# Shaping a minibinder against UPF0102 protein A2776_01395

The target is A2776_01395, a bacterial protein of the UPF0102 family. The site comprises its N-terminal segment, the helix that follows, and a strand and loop near its C-terminus. The binder has 64 residues, forming two helices joined by a loop.

Target sequence: MRIVNPVAVLGENFACEYLKNKKYKIIERNFRKKYEEIDIIAVQGSTLVFIEVKARTSGSFGSPFEGISSSKLRHLVQLAQFYKLLHPNLPDNMRIDAIGVTWSNNNNPQIEHLENISGF

Starting binder: SIEKFIKAYEETRAQILSTVSILKYQLKTGTSKFSKKELKYEIKYLETFADMLKETIEELKKKQ

Here is the predicted structure of the unmutated complex.
């Protein structure tokens, strides 16, 4: 059992810097309601983007995104809609993305960015 | 850029060390829902991770 996952913390920080390099404006991180969380909330142009981050240190086969279930996506959609209601001045066009960050054998991780992984 | 990677590692190390401080306080005061054995294991793990990040940061700064 792990009280905190430092690889996940590192992955979120890397995803944030990646998004800033791509000219996203970071609005908020770790937005929580009860037991659900959105890792990163950002604006790209006129689109409000909600980002799920998956980080790992394994070189194993498979996608870092395999752990994003349909139940998780439903919760992300609901939480994103709630966030927009709280912030009516943010853009109406909304998107959910996933960012995977994988460390293999060096200090330079592989970053994979999947846009629009769920509809509203 | 290499500077933004260093920043991500530095922020992570700072966050981990802050968590370690909280866990050490909980260990001393007995105020955690986790056992003392679990707390000691997690503290050691996190301190080891933070040391590894420090080495990574130092190596990246040499490449600048």
């Amino acid at each position: 059992m792990r009280i905190v996952n430092p690889v996940a913390v590192l992955g979120e920080n890397f995803a944030c810097e990646y998004l800033k390099n791509k000219k996203y404006k970071i609005i908020e991180r770790n937005f929580r309601k009860k037991y659900e969380e959105i890792d990163i909330i950002a604006v790209q142009g006129s689109t409000l983007v909600f980002i799920e981050v998956k980080a790992r240190t394994s070189g194993s086969f498979g996608s870092p995104f395999e752990g994003i279930s349909s139940s998780k996506l439903r919760h992300l959609v609901q939480l994103a809609q709630f966030y927009k209601l709280l912030h009516p001045n943010l853009p109406d066009n909304m998107r959910i993305d996933a960012i995977g960050v994988t460390w293999s054998n060096n200090n330079n991780p592989q970053i994979e960015h999947l846009e629009n992984i769920s509809g509203f | 850029s290499i500077e933004k990677f260093i920043k991500a590692y530095e922020e992570t190390r700072a966050q981990i060390l802050s968590t370690v401080s909280i866990l050490k306080y909980q260990l001393k005061t007995g105020t955690s829902k986790f056992s003392k054995k679990e707390l000691k294991y997690e503290i050691k793990y996190l301190e080891t991770f933070a040391d590894m990040l420090k080495e990574t940061i130092e190596e990246l700064k040499k490449k600048q």

All structures and binding effects described here are computed predictions, not measurements. Each mutant is made from, and compared with, the baseline, meaning the best design so far.

## Helix 2 and the target's N-terminus

Our model estimates that p.Glu42Asn sharply diminishes binding. Glu42, on binder helix 2, lies against the target's Arg2 and Ile3 and hydrogen-bonds to the backbone of Ile3 and Val4. The mutant cannot be placed reliably; shorter, uncharged asparagine may hold that segment less well in this background.

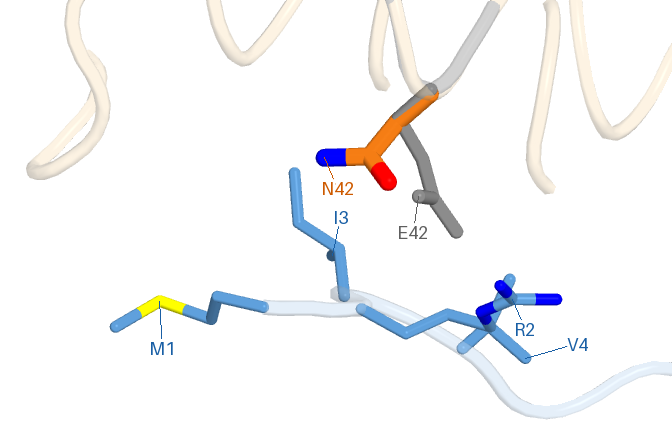
Close-up of p.Glu42Asn overlaid on the baseline pose, with the old side chain gray, the new one orange and target Met1 to Val4 blue. In every panel, a dashed line is a polar contact in that particular model; only those that persist from model to model count as bonds in the text.

The interaction made by the p.Phe34Gly, p.Glu42Ser mutant is predicted to lose much of the baseline's strength. Phe34, in the binder's loop, covers target Met1 and Ile3. Glycine removes that cover while serine shortens the reach toward the backbone, and no dependable pose emerges. Either could be responsible.

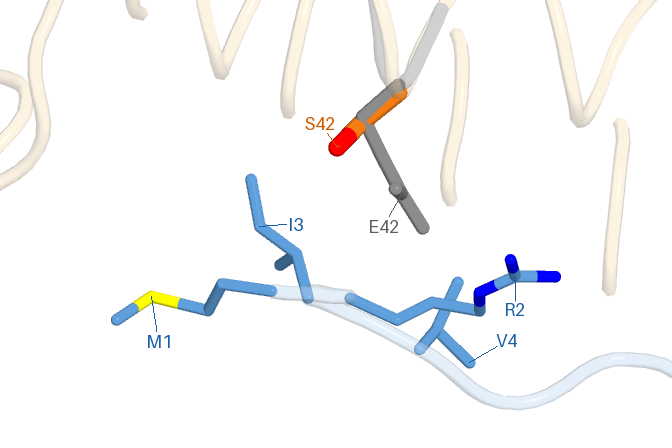
The p.Glu42Ser substitution overlaid on the baseline pose, beside target Met1 to Val4.

For p.Tyr45Trp with p.Phe49Met, predicted affinity declines steeply. The original helix 2 rings flank target Pro6, with Tyr45 also touching Arg2 and Phe49 touching Val7. The mutant's placement is uncertain, perhaps because a larger ring and a flexible chain fit the proline poorly.

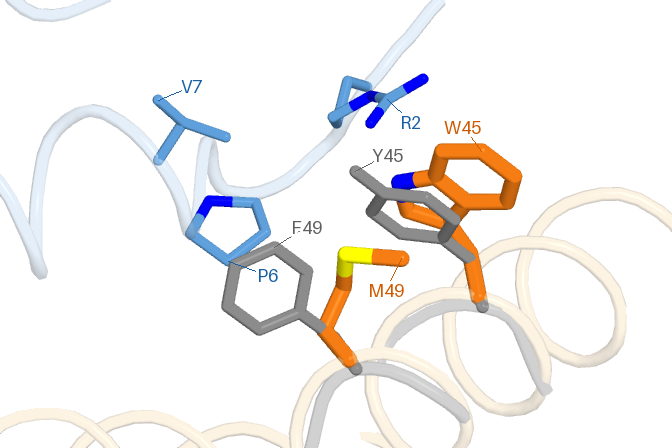
Overlay of p.Tyr45Trp and p.Phe49Met on the baseline pose, with target Arg2, Pro6 and Val7.

## The two ends of the site

If p.Lys4Gln and p.Phe34Tyr are tested together, they should come out ahead of the baseline. On helix 1, Gln4 still touches target Asn21 but trades lysine's hydrogen bond there for one to the Glu17 backbone. Tyr34 keeps the cover over Met1 and Ile3, and binder Phe5 gains contact with target Asn108 and Pro109. The credit cannot be divided, and both substitutions are carried forward.

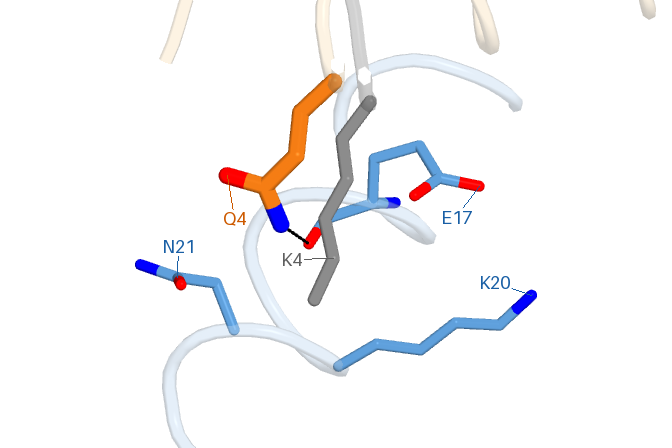
The p.Lys4Gln substitution near target Glu17, Lys20 and Asn21.

Should p.Phe5Met and p.Glu42Ala be made, recognition of the target is expected to deteriorate badly. Phe5 meets target Phe14, Asn108 and Pro109, while at the other end alanine has no side-chain group to take over Glu42's hydrogen bonds. With both ends altered, the complex cannot be modelled with confidence.

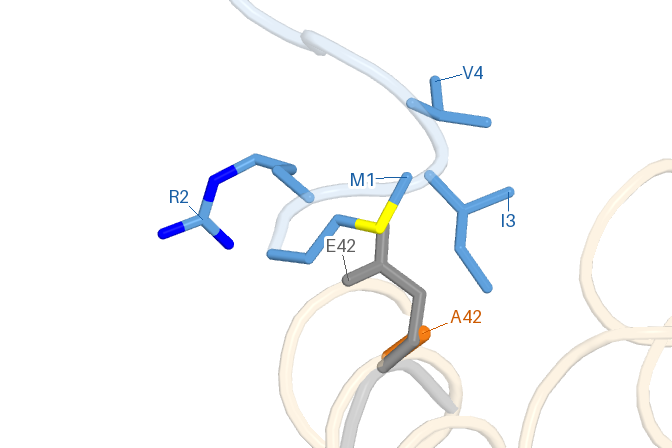
The p.Glu42Ala substitution overlaid on the baseline pose, with target Met1 to Val4.

## Along the target's helix

Our model estimates that p.Phe49Gln greatly weakens binding. Glutamine still reaches target Pro6 but loses Val7, and binder Tyr9 gives up its hydrogen bonds to target Trp103 and the Asn107 backbone. A polar side chain seems a poor match for this hydrophobic patch, with effects that spread to helix 1.

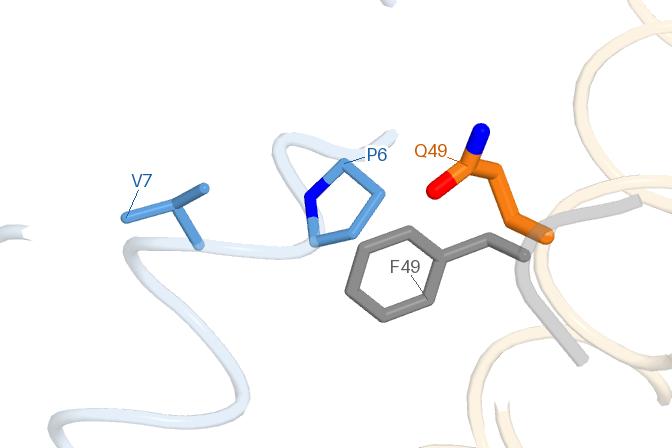
The p.Phe49Gln substitution beside target Pro6 and Val7.

The interaction made by p.Leu46Met with p.Leu53Ala is computed to be far weaker than the baseline's. On helix 2, Met46 keeps target Val4 but loses Pro6, and Ala53 drops a marginal contact with Leu10. Binder Tyr9 leaves Asn107, and Glu42 loses its bond to Val4. A new salt bridge from binder Glu11 to target Arg29 apparently cannot compensate.

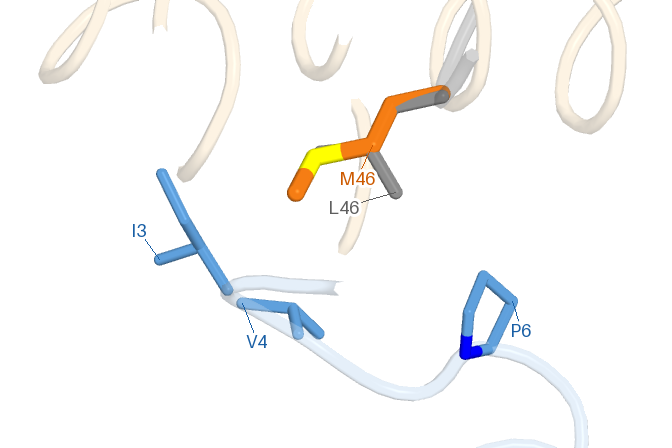
The p.Leu46Met substitution near target Ile3, Val4 and Pro6.

For p.Ala8Ile, predicted affinity improves. Alanine on helix 1 touches target Asn13 and Phe14; isoleucine keeps both and extends to Glu17. The larger hydrophobic side chain probably fills the space between the helices better, although binder Gln4, Lys7 and Glu11 each lose a contact. Ile8 joins the baseline.

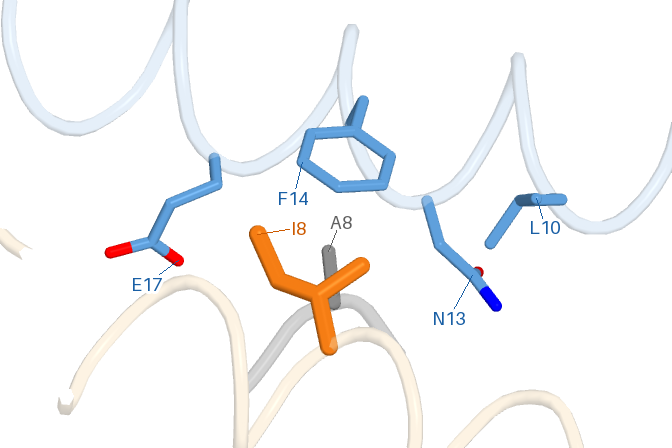
The p.Ala8Ile substitution among target Leu10, Asn13, Phe14 and Glu17.

If p.Gln15Glu is tested, it should finish about level with the baseline. Either side chain at this helix 1 position hydrogen-bonds to target Asn13, so the added charge seems to matter little. Binder Glu59 gains a bond to target Asn107 without evident benefit, and Gln15 stays.

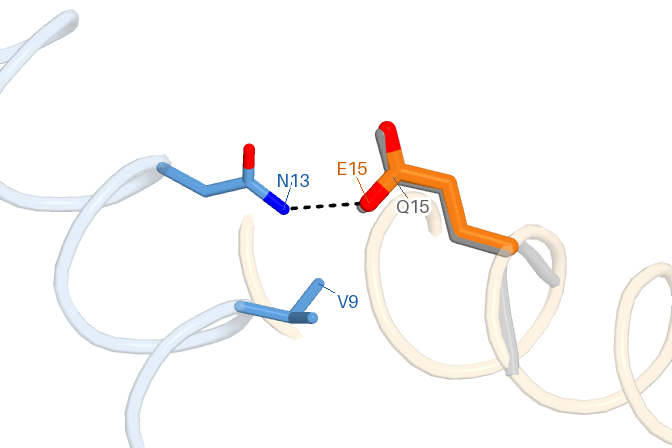
The p.Gln15Glu substitution beside target Val9 and Asn13.

Should p.Gln15Glu be combined with p.Glu42Asn, recognition is predicted to continue essentially unaltered. Glu15 bonds to target Asn13 and touches Val9. Asn42 lies against Arg2 and Ile3 and bonds to the backbone of Met1 and Ile3, rather than Ile3 and Val4. Asparagine fared far worse in the starting design, so its acceptability evidently depends on the surrounding sequence. Neither substitution is kept.

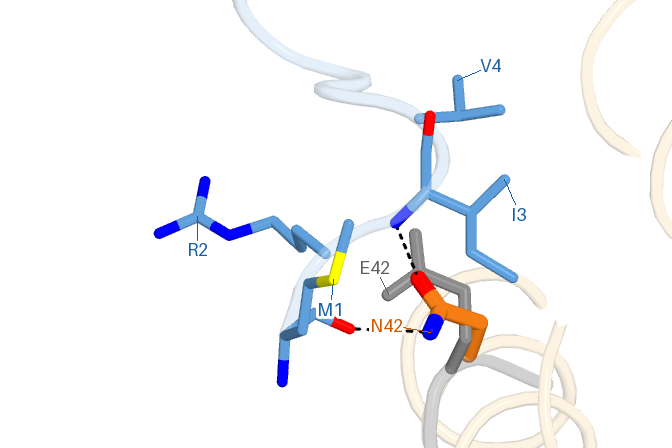
The p.Glu42Asn substitution alongside target Met1 to Val4.

Our model estimates that p.Phe5Leu with p.Glu11Leu boosts binding. Leu5 retains contact with target Phe14 and Asn108, Leu11 only grazes Asn13 as glutamate did, and binder Tyr34 gains contact with Met1. These small changes explain little, though removing an acid near target Glu17 may help. Both leucines enter the baseline.

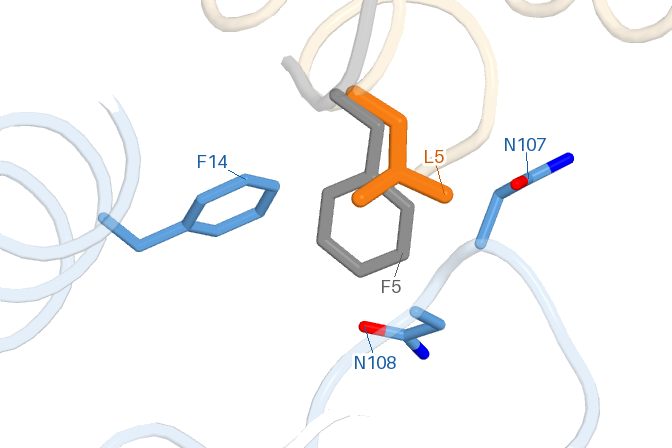
The p.Phe5Leu substitution near target Phe14, Asn107 and Asn108.

The interaction made by p.Leu5Thr with p.Phe49Tyr is predicted to lose a great deal of strength. Thr5 still touches target Phe14 and now hydrogen-bonds to Asn108, while Tyr49 keeps Pro6 and Val7. The contacts do not account for this, although each substitution brings a hydroxyl to a hydrophobic surface.

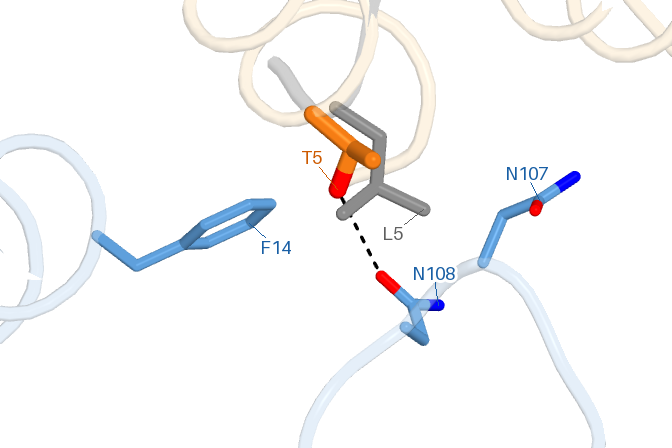
The p.Leu5Thr substitution with target Phe14, Asn107 and Asn108.

## The N-terminal segment and its surroundings

For p.Leu23Tyr with p.Glu42Asp, predicted affinity falls sharply. Leu23 on helix 1 just brushes target Ile3, whereas tyrosine bonds to the Val4 backbone. Asp42 keeps the charge but loses both backbone bonds. The binder shifts, bringing its Phe49 and Met52 against target Trp103 while Leu5 leaves Asn108 and Tyr9 leaves Asn107.

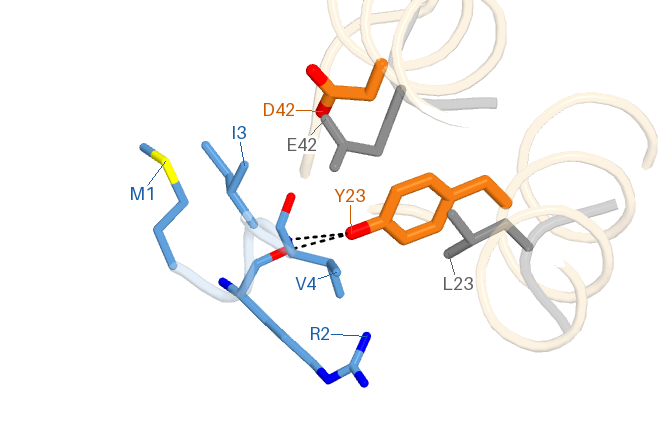
The p.Glu42Asp and p.Leu23Tyr substitutions around target Met1 to Val4.

If p.Glu42Gln and p.Phe49Glu are tested together, they should land far behind the baseline. Glutamine preserves Glu42's length without its charge, and Glu49 puts an acid where a ring met target Pro6 and Val7. No reliable pose results; the earlier glutamine at 49 suggests that losing the ring could be enough.

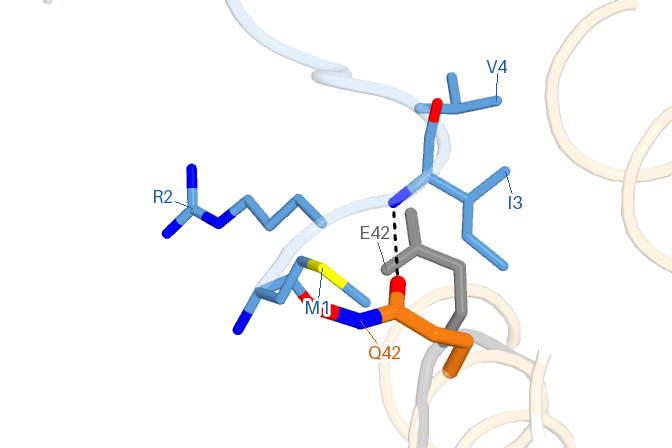
The p.Glu42Gln substitution overlaid on the baseline pose, near target Met1 to Val4.

Should p.Glu42Trp and p.Leu60His be made, recognition is expected to deteriorate. Trp42 rests against target Ile3 without the backbone bonds, and His60, late in helix 2, loses leucine's faint contact with Asn107. The pose moves, separating binder Leu5 and Tyr9 from Asn108 and Asn107. New contacts, including binder Ile22 with target Met1, seem insufficient to replace these.

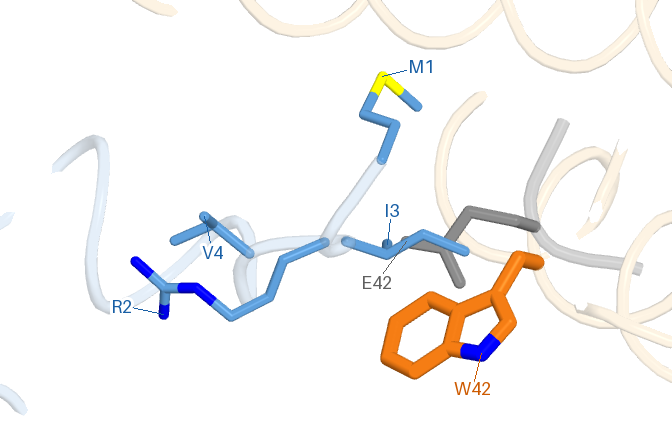
The p.Glu42Trp substitution beside target Met1 to Val4.

Our model estimates that p.Glu38Lys severely reduces binding. Glu38 on helix 2 only skims target Met1, and lysine makes no lasting contact. Yet the binder shifts, with Ile8 leaving target Asn13 and Phe14, and Leu5 leaving Asn108. The local contacts do not explain so large an effect; a positive charge near the target's amino terminus and Arg2 may be unfavorable.

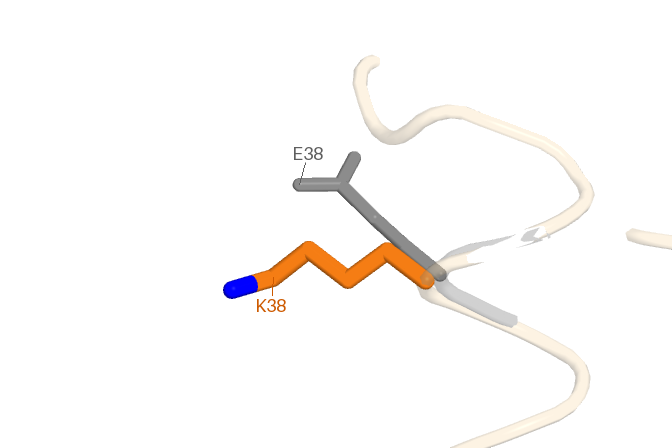
The p.Glu38Lys substitution with the old binder overlaid on the new pose, and no target residue close enough to draw.

The interaction made by p.Ile8Ala with p.Tyr34Phe is predicted to fall far short of the baseline. Both restore starting residues, shrinking the side chain against target Asn13, Phe14 and Glu17 and removing a hydroxyl near Met1 and Ile3. The mutant has no trustworthy placement. This agrees with the earlier gain from Ile8, though either reversion could contribute.

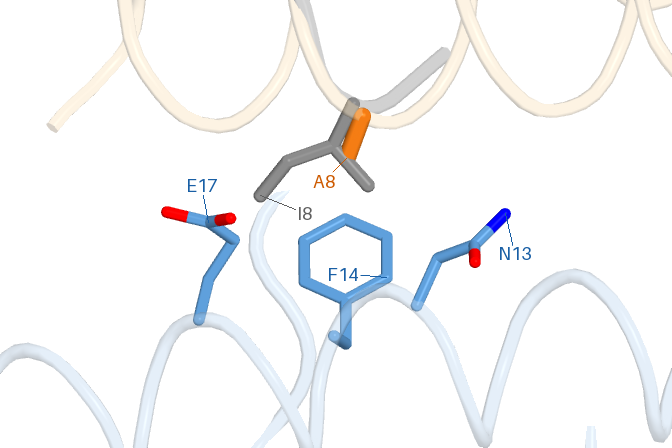
The p.Ile8Ala substitution overlaid on the baseline pose, with target Asn13, Phe14 and Glu17.

For p.Leu23Lys with p.Glu42Asp, computed affinity declines heavily, and the pose is unresolved. Lysine brings charge beside hydrophobic target Ile3, and aspartate may be too short to reproduce Glu42's bonds. Since both aspartate mutants also change Leu23, neither isolates the cause.

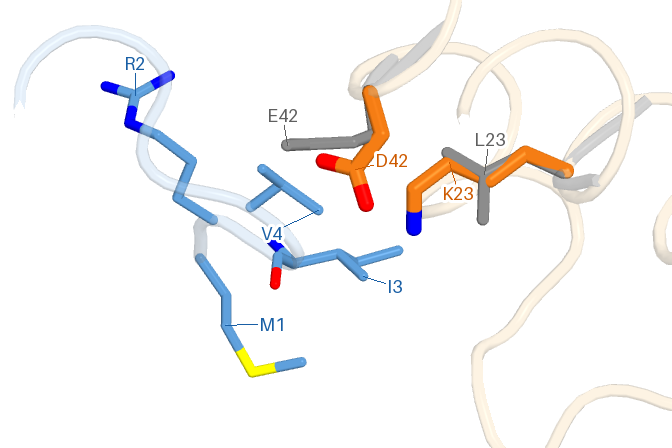
Overlay of p.Glu42Asp and p.Leu23Lys on the baseline pose, with target Met1 to Val4.

## The whole interface

The best design carries p.Lys4Gln, p.Phe5Leu, p.Ala8Ile, p.Glu11Leu and p.Phe34Tyr. It is predicted to bind far better than the starting binder, with a confidently modelled interface.

Final binder: SIEQLIKIYELTRAQILSTVSILKYQLKTGTSKYSKKELKYEIKYLETFADMLKETIEELKKKQ

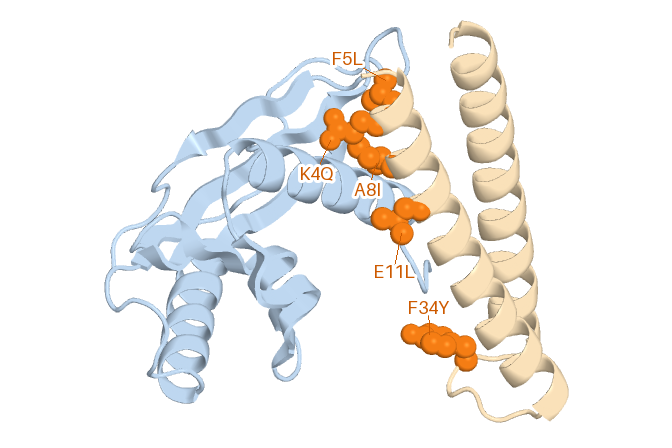
The final complex, with the target pale blue, the binder pale orange and the substituted side chains as orange spheres.

At the target's N-terminus, the predictions favor an aromatic ring at binder position 34 over Met1 and Ile3, and a side chain at 42 that hydrogen-bonds to the backbone. Glutamate is the dependable choice there, with asparagine tolerated in one background. Around target Pro6, they favor keeping binder Tyr45, Leu46 and Phe49.

Against target Phe14, they favor hydrophobic side chains: isoleucine at binder position 8 and leucine at 5, the latter gained together with Leu11. Binder Thr12 and either glutamine or glutamate at 15 supply hydrogen bonds to target Asn13. Binder Tyr9, never substituted, bonds to target Trp103 and Asn107, and loses Asn107 in several mutants predicted to be weaker.

The predictions argue against polar replacements at 49, lysine at 38, and combinations that give up the backbone bonds at 42, even when new contacts appear elsewhere.